Nanobody design against a Halobacterium intracellular proteinase inhibitor

The target was the intracellular proteinase inhibitor from Halobacterium, possibly a single domain of it: MLDASVTASVVDGDLELAFTVRNTGDEPVECSFRDGQRVDAVAERDDDSERDADEVWRYGDGRLFSMALGTETIPTGGEATFDATWHDPDPGEYRVRVWLAATDADASAETRVSVA

The starting nanobody, numbered sequentially along its chain rather than by an antibody scheme: QVQLVESGGGLVQAGGSLRLSCAASGRTFSDLAMAWFRQAPGKEREFVAAVPGPNIKVYADSVKGRFTISRDNAKNTVFLQMNSLKPEDTAVYYCAAADSDSFSSSEDDYEYWGQGTQVTVSS

Predicted complex (target, then binder):
């Protein structure tokens, strides 16, 4: 079973995300990927706006990934950490969600962050 | 042909720290998945940590939170920072590499191996 968490911090004007996936099960978990992308993430404004969440940033947009199929195996009881950066976000309050871009495994996490 | 040479092993008291280095030569380092394994006397060699790509690090349960793997492609070197060492960490530590952009915790998937460096943690 996979458990996930994400931390977000502002460093030199960039929002840095650390996404950790933990294998809490009793056997290794193999994650399959269609290309070089390992994670994806979105940021939405965290205001009292009641309607559809407006995606203001998407990690996978505009990035180039290898076309090669890939796998990542998380050992029993082990963990994997993935880094992602949102460069120079506008000041604001955000909900950030990050997930594995795996075809055969689910792991996701959300955090709230203030950018000044 | 890739040659891997470990260094930085030694004797340290429990609770202490060591930093292992693995220098690679021969082929383009940036194309390799790099990993550390270890073998205690009388035990099978076990996975410790891997850095299959620049934004991915993988750790075994026994070391997560205490060990940090990193790589410096400009120096063709992978490192293992070992903190909060325990007597159970006593082992020969091996650097391993695979010509692949995918991770594996299985030693059978790694083509290139160093000769190992001894780490001894005294209580």
């Amino acid at each position: 079973m996979l458990d996930a968490s994400v931390t977000a911090s502002v460093v030199d004007g960039d929002l840095e995300l650390a996404f950790t996936v933990r294998n809490t099960g009793d056997e290794p978990v193999e994650c399959s990927f269609r290309d070089g992308q390992r994670v994806d993430a979105v940021a939405e404004r965290d205001d009292d706006s009641e309607r559809d969440a407006d995606e203001v940033w998407r990690y996978g947009d505009g990035r180039l990934f290898s076309m090669a199929l890939g796998t990542e195996t998380i050992p029993t009881g082990g963990e994997a950490t993935f880094d992602a950066t949102w460069h120079d976000p506008d000041p604001g309050e955000y909900r950030v969600r990050v997930w594995l871009a795996a075809t055969d495994a689910d792991a996701s996490a959300e955090t709230r962050v203030s950018v000044a | 042909q890739v040659q891997l040479v470990e260094s930085g092993g030694g004797l340290v008291q429990a609770g202490g720290s060591l930093r292992l280095s693995c220098a690679a030569s021969g082929r383009t380092f940036s194309d390799l998945a790099m990993a550390w394994f270890r073998q205690a006397p009388g035990k099978e060699r076990e996975f410790v940590a891997a850095v299959p790509g620049p934004n991915i690090k993988v750790y075994a349960d026994s070391v997560k939170g205490r060990f940090t793997i990193s790589r410096d492609n400009a120096k063709n070197t992978v490192f293992l920072q070992m903190n909060s060492l325990k007597p159970e960490d006593t082992a020969v530590y091996y650097c391993a590499a695979a010509d692949s952009d995918s991770f594996s915790s299985s030693e059978d998937d790694y083509e290139y191996w160093g000769q190992g460096t001894q780490v001894t943690v005294s209580s």

All structures and binding outcomes here were computed, and none was measured.

The first trial was P52T, in the binder's CDR2, and our model suggested that it greatly hindered recognition of the target. P52 had only grazed target E72, and with threonine no reliable complex was predicted. So marginal a contact hardly explained the result, though removing proline's rigid ring may have unsettled the loop. The starting sequence remained the working design.

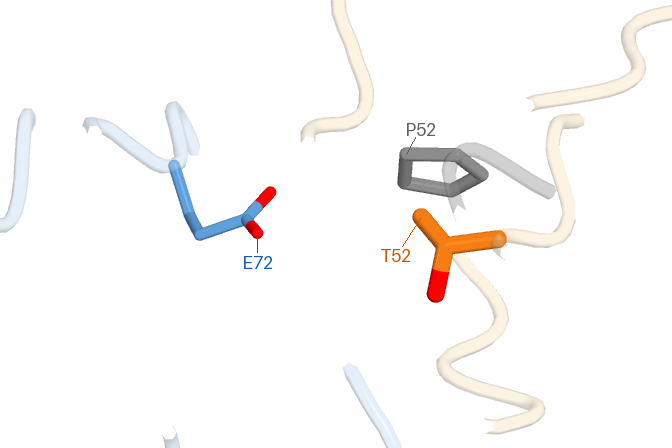
P52T near target E72, with the old side chain in gray, the new one in orange and target residues in blue. Dashes in these pictures mark polar contacts in a single prediction; the text counts only contacts that most of the models share.

Next the binder's CDR3 received S102D, and a large impairment of binding was predicted. The serine had hydrogen-bonded to the backbone of target T71, whereas the aspartate variant could not be docked convincingly. A negative charge may have been unwelcome on so acidic a target. The serine stayed.

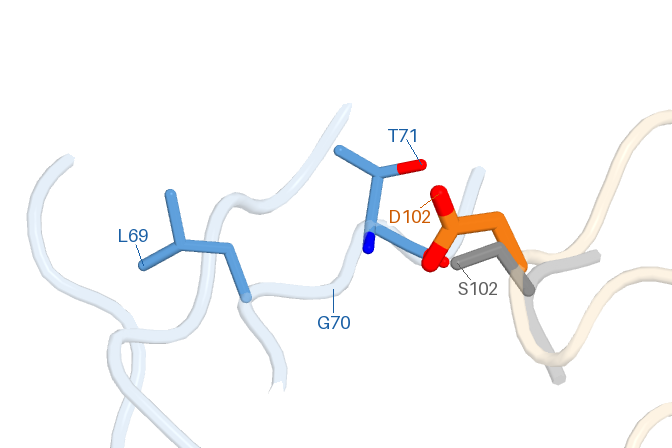
S102D laid onto the earlier design's pose, beside target L69, G70 and T71.

K57T, in CDR2, yielded a binder expected to grip about as firmly as the working design. Lysine and threonine made the same backbone-to-backbone hydrogen bond with T81, in a target strand, so the lysine side chain apparently added little. The change was not adopted.

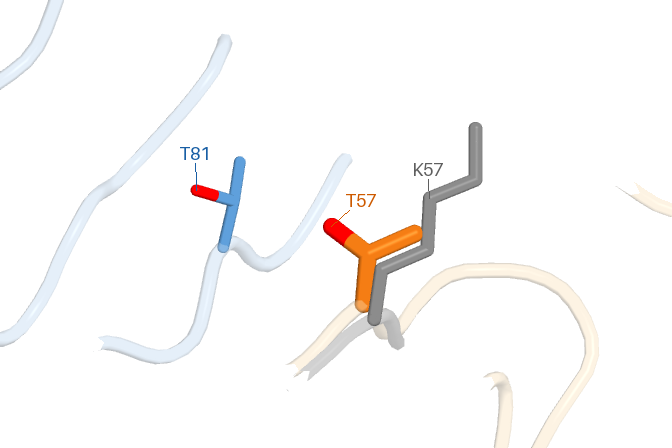
K57T beside target T81.

K57R seemed favorable to binding in the model. Arginine preserved that backbone bond, packed against target T81 and formed a salt bridge with target D83. Since lysine was also positive, the gain probably came from the reach and shape of arginine's guanidinium group. K57R entered the working design.

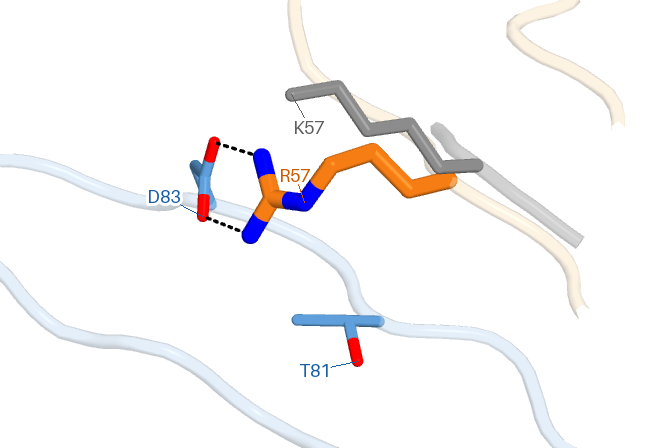
K57R with target T81 and D83.

Variant V58I, at the next CDR2 position, was predicted to enhance affinity. Both valine and isoleucine rested against target P75 and A80. The partners were unchanged, but the extra carbon may have filled this nonpolar patch more snugly. V58I was carried forward.

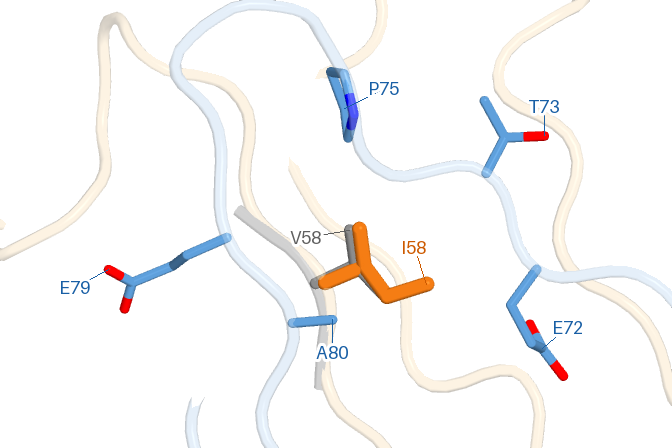
V58I among target E72, P75 and A80.

Modelled in complex with the target, the CDR2 variant Y59A appeared to be a weaker binder. Tyrosine had both lain against target E79 and formed a backbone-to-backbone hydrogen bond with it. Alanine retained only the bond, which suggested that the ring's packing was useful. The tyrosine was kept.

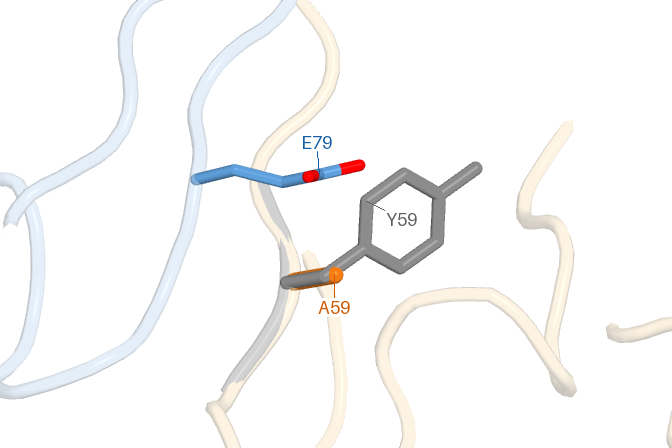
Y59A beside target E79.

Our model suggested that Y59W also hindered recognition. Tryptophan maintained both kinds of contact with target E79 and reached target T81 as well, but binder K64, in the framework, lost its packing against target G78. The larger ring may have disturbed that neighbor, and the change was dropped.

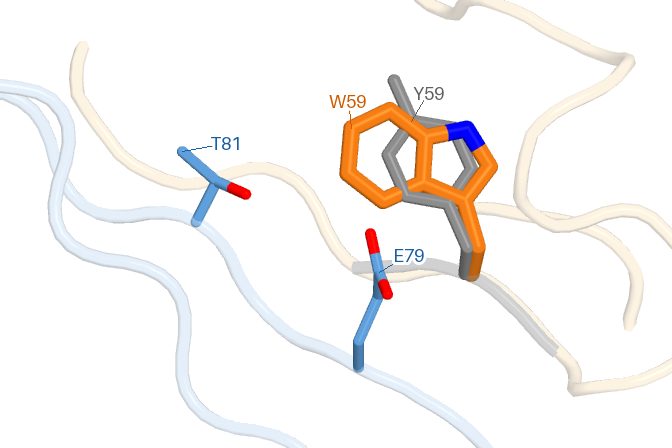
Y59W with target E79 and T81.

The binder was then changed by I58L, and predicted binding fell sharply. Isoleucine had covered target P75 and A80, while leucine touched only A80. Binder I56 traded target E72 for R38, and binder F103 came away from target T73. Moving the side chain's branch point apparently shifted the fit well beyond this position, so I58 stayed.

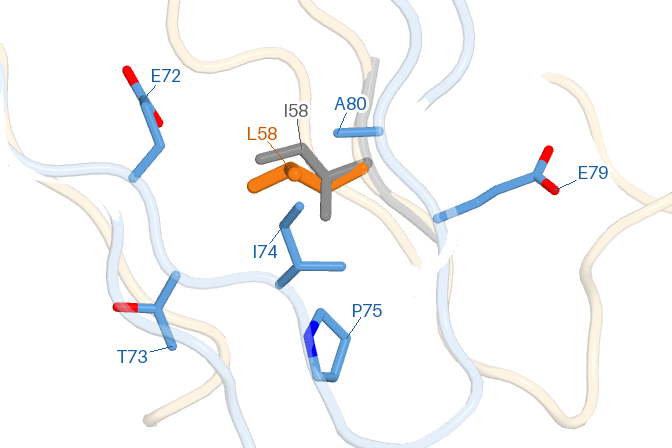
I58L among target E72, P75 and A80.

I58Y yielded a binder expected to grip much less firmly. Tyrosine still packed on target P75 and A80, and added packing and a hydrogen bond with target E72. Binder F103 gained contact with P75, but binder F47 lost it, binder N55 stopped packing against target D83, and binder S102 lost its bond to target T71. These surroundings seemed to accommodate the ring only at a cost, and it was not adopted.

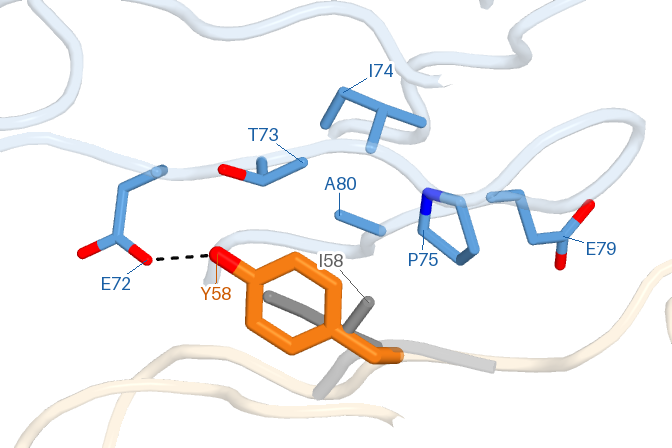
I58Y among target E72, P75 and A80.

P52T, now placed in a working design carrying R57 and I58, seemed favorable to binding in the model. Proline had barely reached target E72, and threonine made no lasting target contact. Binder N55 exchanged its backbone pairing and packing with target D83 for a different hydrogen bond to that residue. Binder I56 gained target R38, and binder F103 took over target P75 from F47.

The effect therefore looked indirect, perhaps a resettling of CDR2 that was possible only after the changes at 57 and 58. Which of those mattered was not isolated. P52T joined the working design.

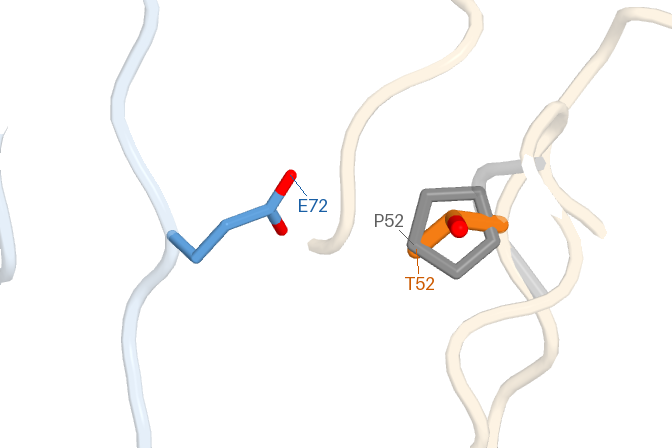
P52T near target E72.

Variant S102D, on this new background, was predicted to lower affinity. By now the serine had no persistent target contact, and aspartate made none either, so contacts did not explain the loss. Longer-range repulsion from the acidic target would fit both trials of this change. S102 was retained.

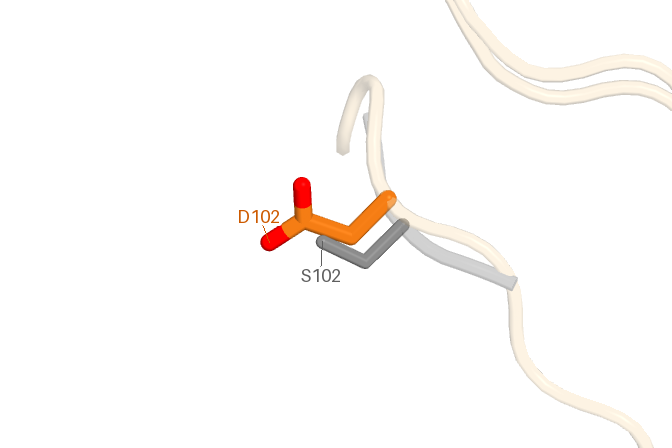
S102D, with no target residue close enough to be drawn.

The CDR2 variant I56T, modelled with the target, appeared to be a much weaker binder. Isoleucine had packed against target R38, E72 and F82. Threonine held on to E72 and F82 and hydrogen-bonded to E72, but no longer reached R38. The new bond apparently could not make up for a smaller, more polar side chain, and I56 stayed.

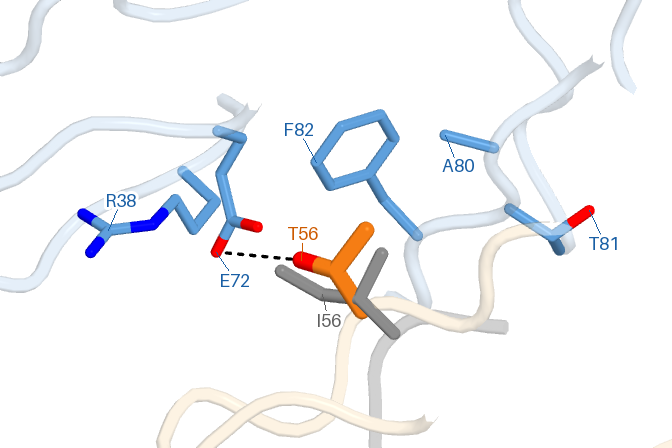
I56T among target R38, E72 and F82.

Our model suggested that I58Y, tried with T52 in place, enhanced recognition. Isoleucine had packed on target P75 and A80. Tyrosine gave up P75, kept A80, and both packed against and hydrogen-bonded to target E72, this time with no losses elsewhere. P52T was the only difference from the earlier I58Y trial, so it had probably let the loop accommodate the ring. I58Y was carried forward.

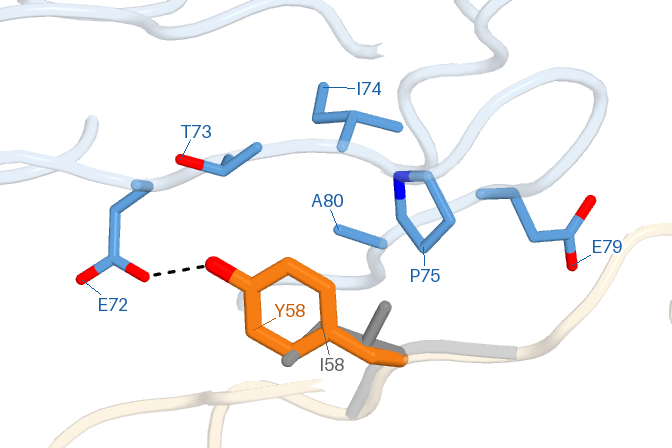
I58Y with target E72, P75 and A80.

The next change was N55H, in CDR2, and a severe impairment of binding was predicted. Asparagine had hydrogen-bonded to target D83. Histidine instead bonded to the backbone of target T81 and packed against target F82. This suggested that the loop had slipped along the target strand into a poorer position. The asparagine was kept.

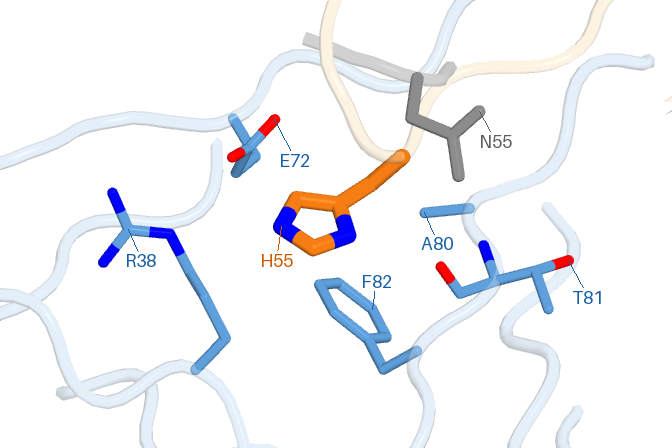
N55H, with the old binder laid onto the new pose, near target T81 and F82.

Y59F yielded a binder expected to grip about as firmly as the working design. Phenylalanine reproduced tyrosine's backbone bond and packing with target E79, although binder I56 lost touch with target R38. Taken with the alanine and tryptophan results, this suggested that a ring of this size mattered and the hydroxyl did not. Y59 remained.

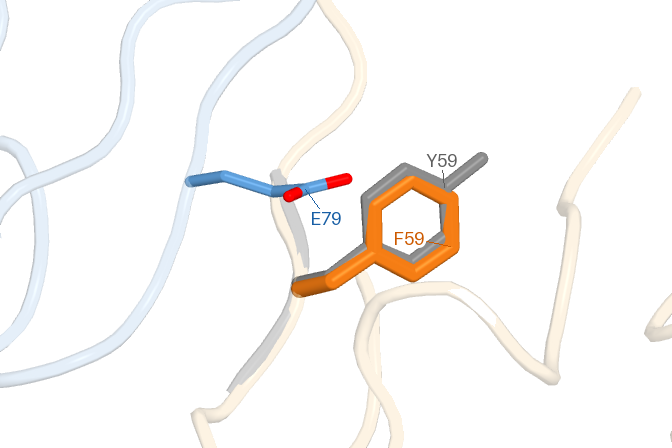
Y59F beside target E79.

I56L seemed strongly unfavorable to binding in the model. Where isoleucine had nestled against target R38, E72 and F82, leucine gave no trustworthy complex. The two are equal in size and similarly hydrophobic, so the site probably depended on isoleucine's shape. The change was discarded.

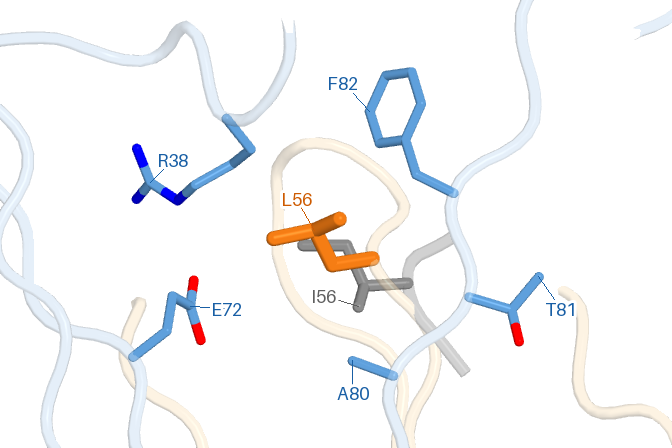
I56L among target R38, E72 and F82.

Variant R57H was predicted to lower affinity greatly. Arginine had supplied a backbone bond and packing with target T81 and the salt bridge to target D83, while the histidine variant could not be placed with confidence. A short, mostly neutral side chain would be unlikely to keep the bridge. Lysine and threonine had managed without it earlier, however, so the ring itself may have fitted poorly. R57 stayed.

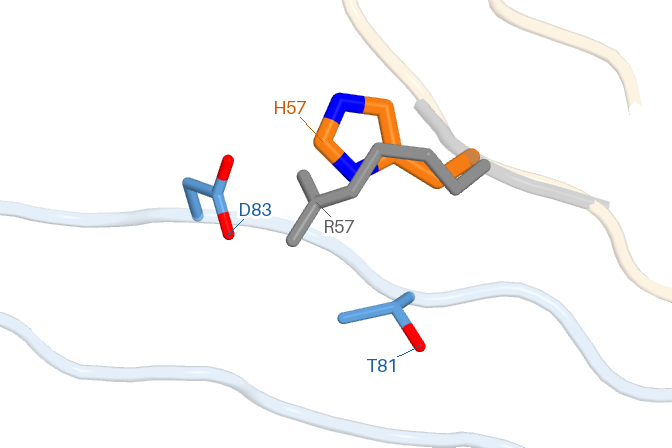
R57H with target T81 and D83.

In the modelled complex, the I56M variant appeared to be a far weaker binder. Methionine touched target R38, E72 and F82, as isoleucine had, and binder P54 gained contact with R38. However, binder N55 lost its bond to target D83, and binder Y59 lost both its backbone bond and its packing with target E79. The longer side chain may have pried CDR2 away from the strand, and it was not adopted.

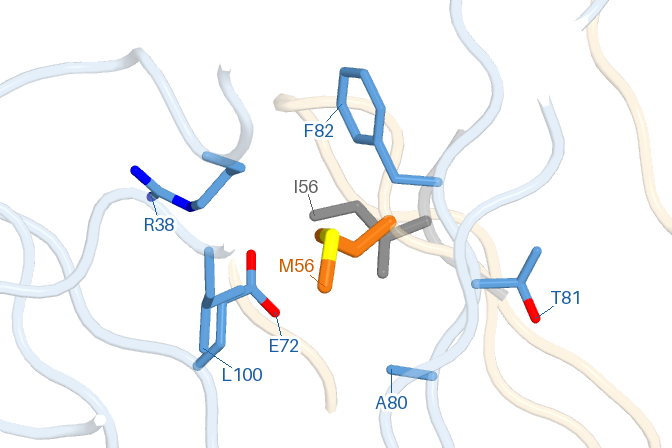
I56M among target R38, E72 and F82.

Our model suggested that F103L, in CDR3, greatly hindered recognition. Phenylalanine had lain against target T73 and P75, and with leucine no credible pose emerged. Aromatic rings often stack well on proline, and leucine probably could not replace that broad, flat face. F103 was retained.

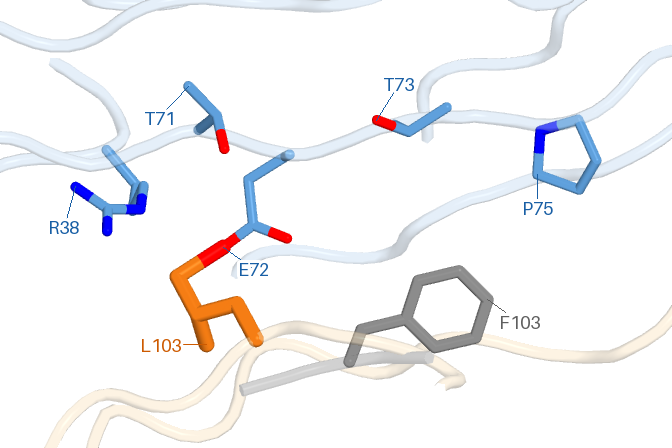
F103L near target T73 and P75.

The best design overall carried P52T+K57R+V58Y, with position 58 reached by way of isoleucine. It was predicted to bind far better than the starting nanobody, through a confidently modelled interface.

Its sequence was: QVQLVESGGGLVQAGGSLRLSCAASGRTFSDLAMAWFRQAPGKEREFVAAVTGPNIRYYADSVKGRFTISRDNAKNTVFLQMNSLKPEDTAVYYCAAADSDSFSSSEDDYEYWGQGTQVTVSS

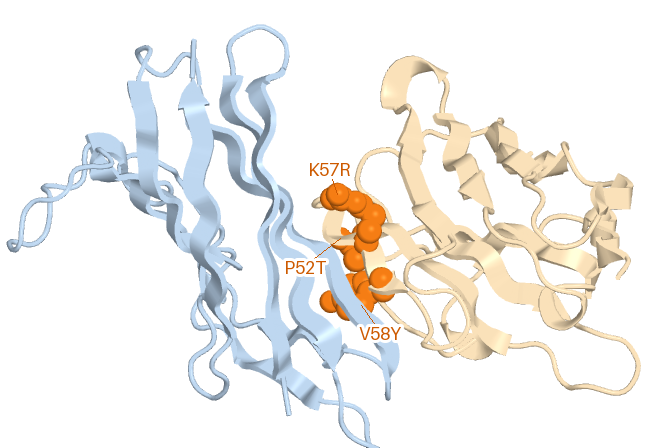
The whole final complex, with the target in pale blue, the binder in pale orange and the side chains that differ from the start as orange spheres.

The predictions favored a binder whose CDR2 lay along the target strand from E79 to D83, with backbone hydrogen bonds from binder positions 57 and 59 to target T81 and E79. Target D83 was best served by asparagine at binder 55 for a hydrogen bond and arginine at 57 for a salt bridge. Position 56 needed isoleucine against target R38, E72 and F82, and position 59 needed tyrosine or phenylalanine against target E79. At 58, tyrosine bonding to target E72 and covering A80 did best, but only alongside T52. With P52, isoleucine was preferred. Binder F103 covered target T73 and P75, while framework residues D61 and K64, which were never varied, met the target around G77.

The predictions disfavored histidine at binder 55 or 57, threonine, leucine or methionine at 56, leucine at 58 or 103, alanine or tryptophan at 59, and aspartate at 102. Additional contacts were no guarantee of better predicted binding, especially when neighboring residues lost theirs. P52T and I58Y each helped only once other CDR2 changes were in place, so the predictions also favored retesting a change after its surroundings had been altered.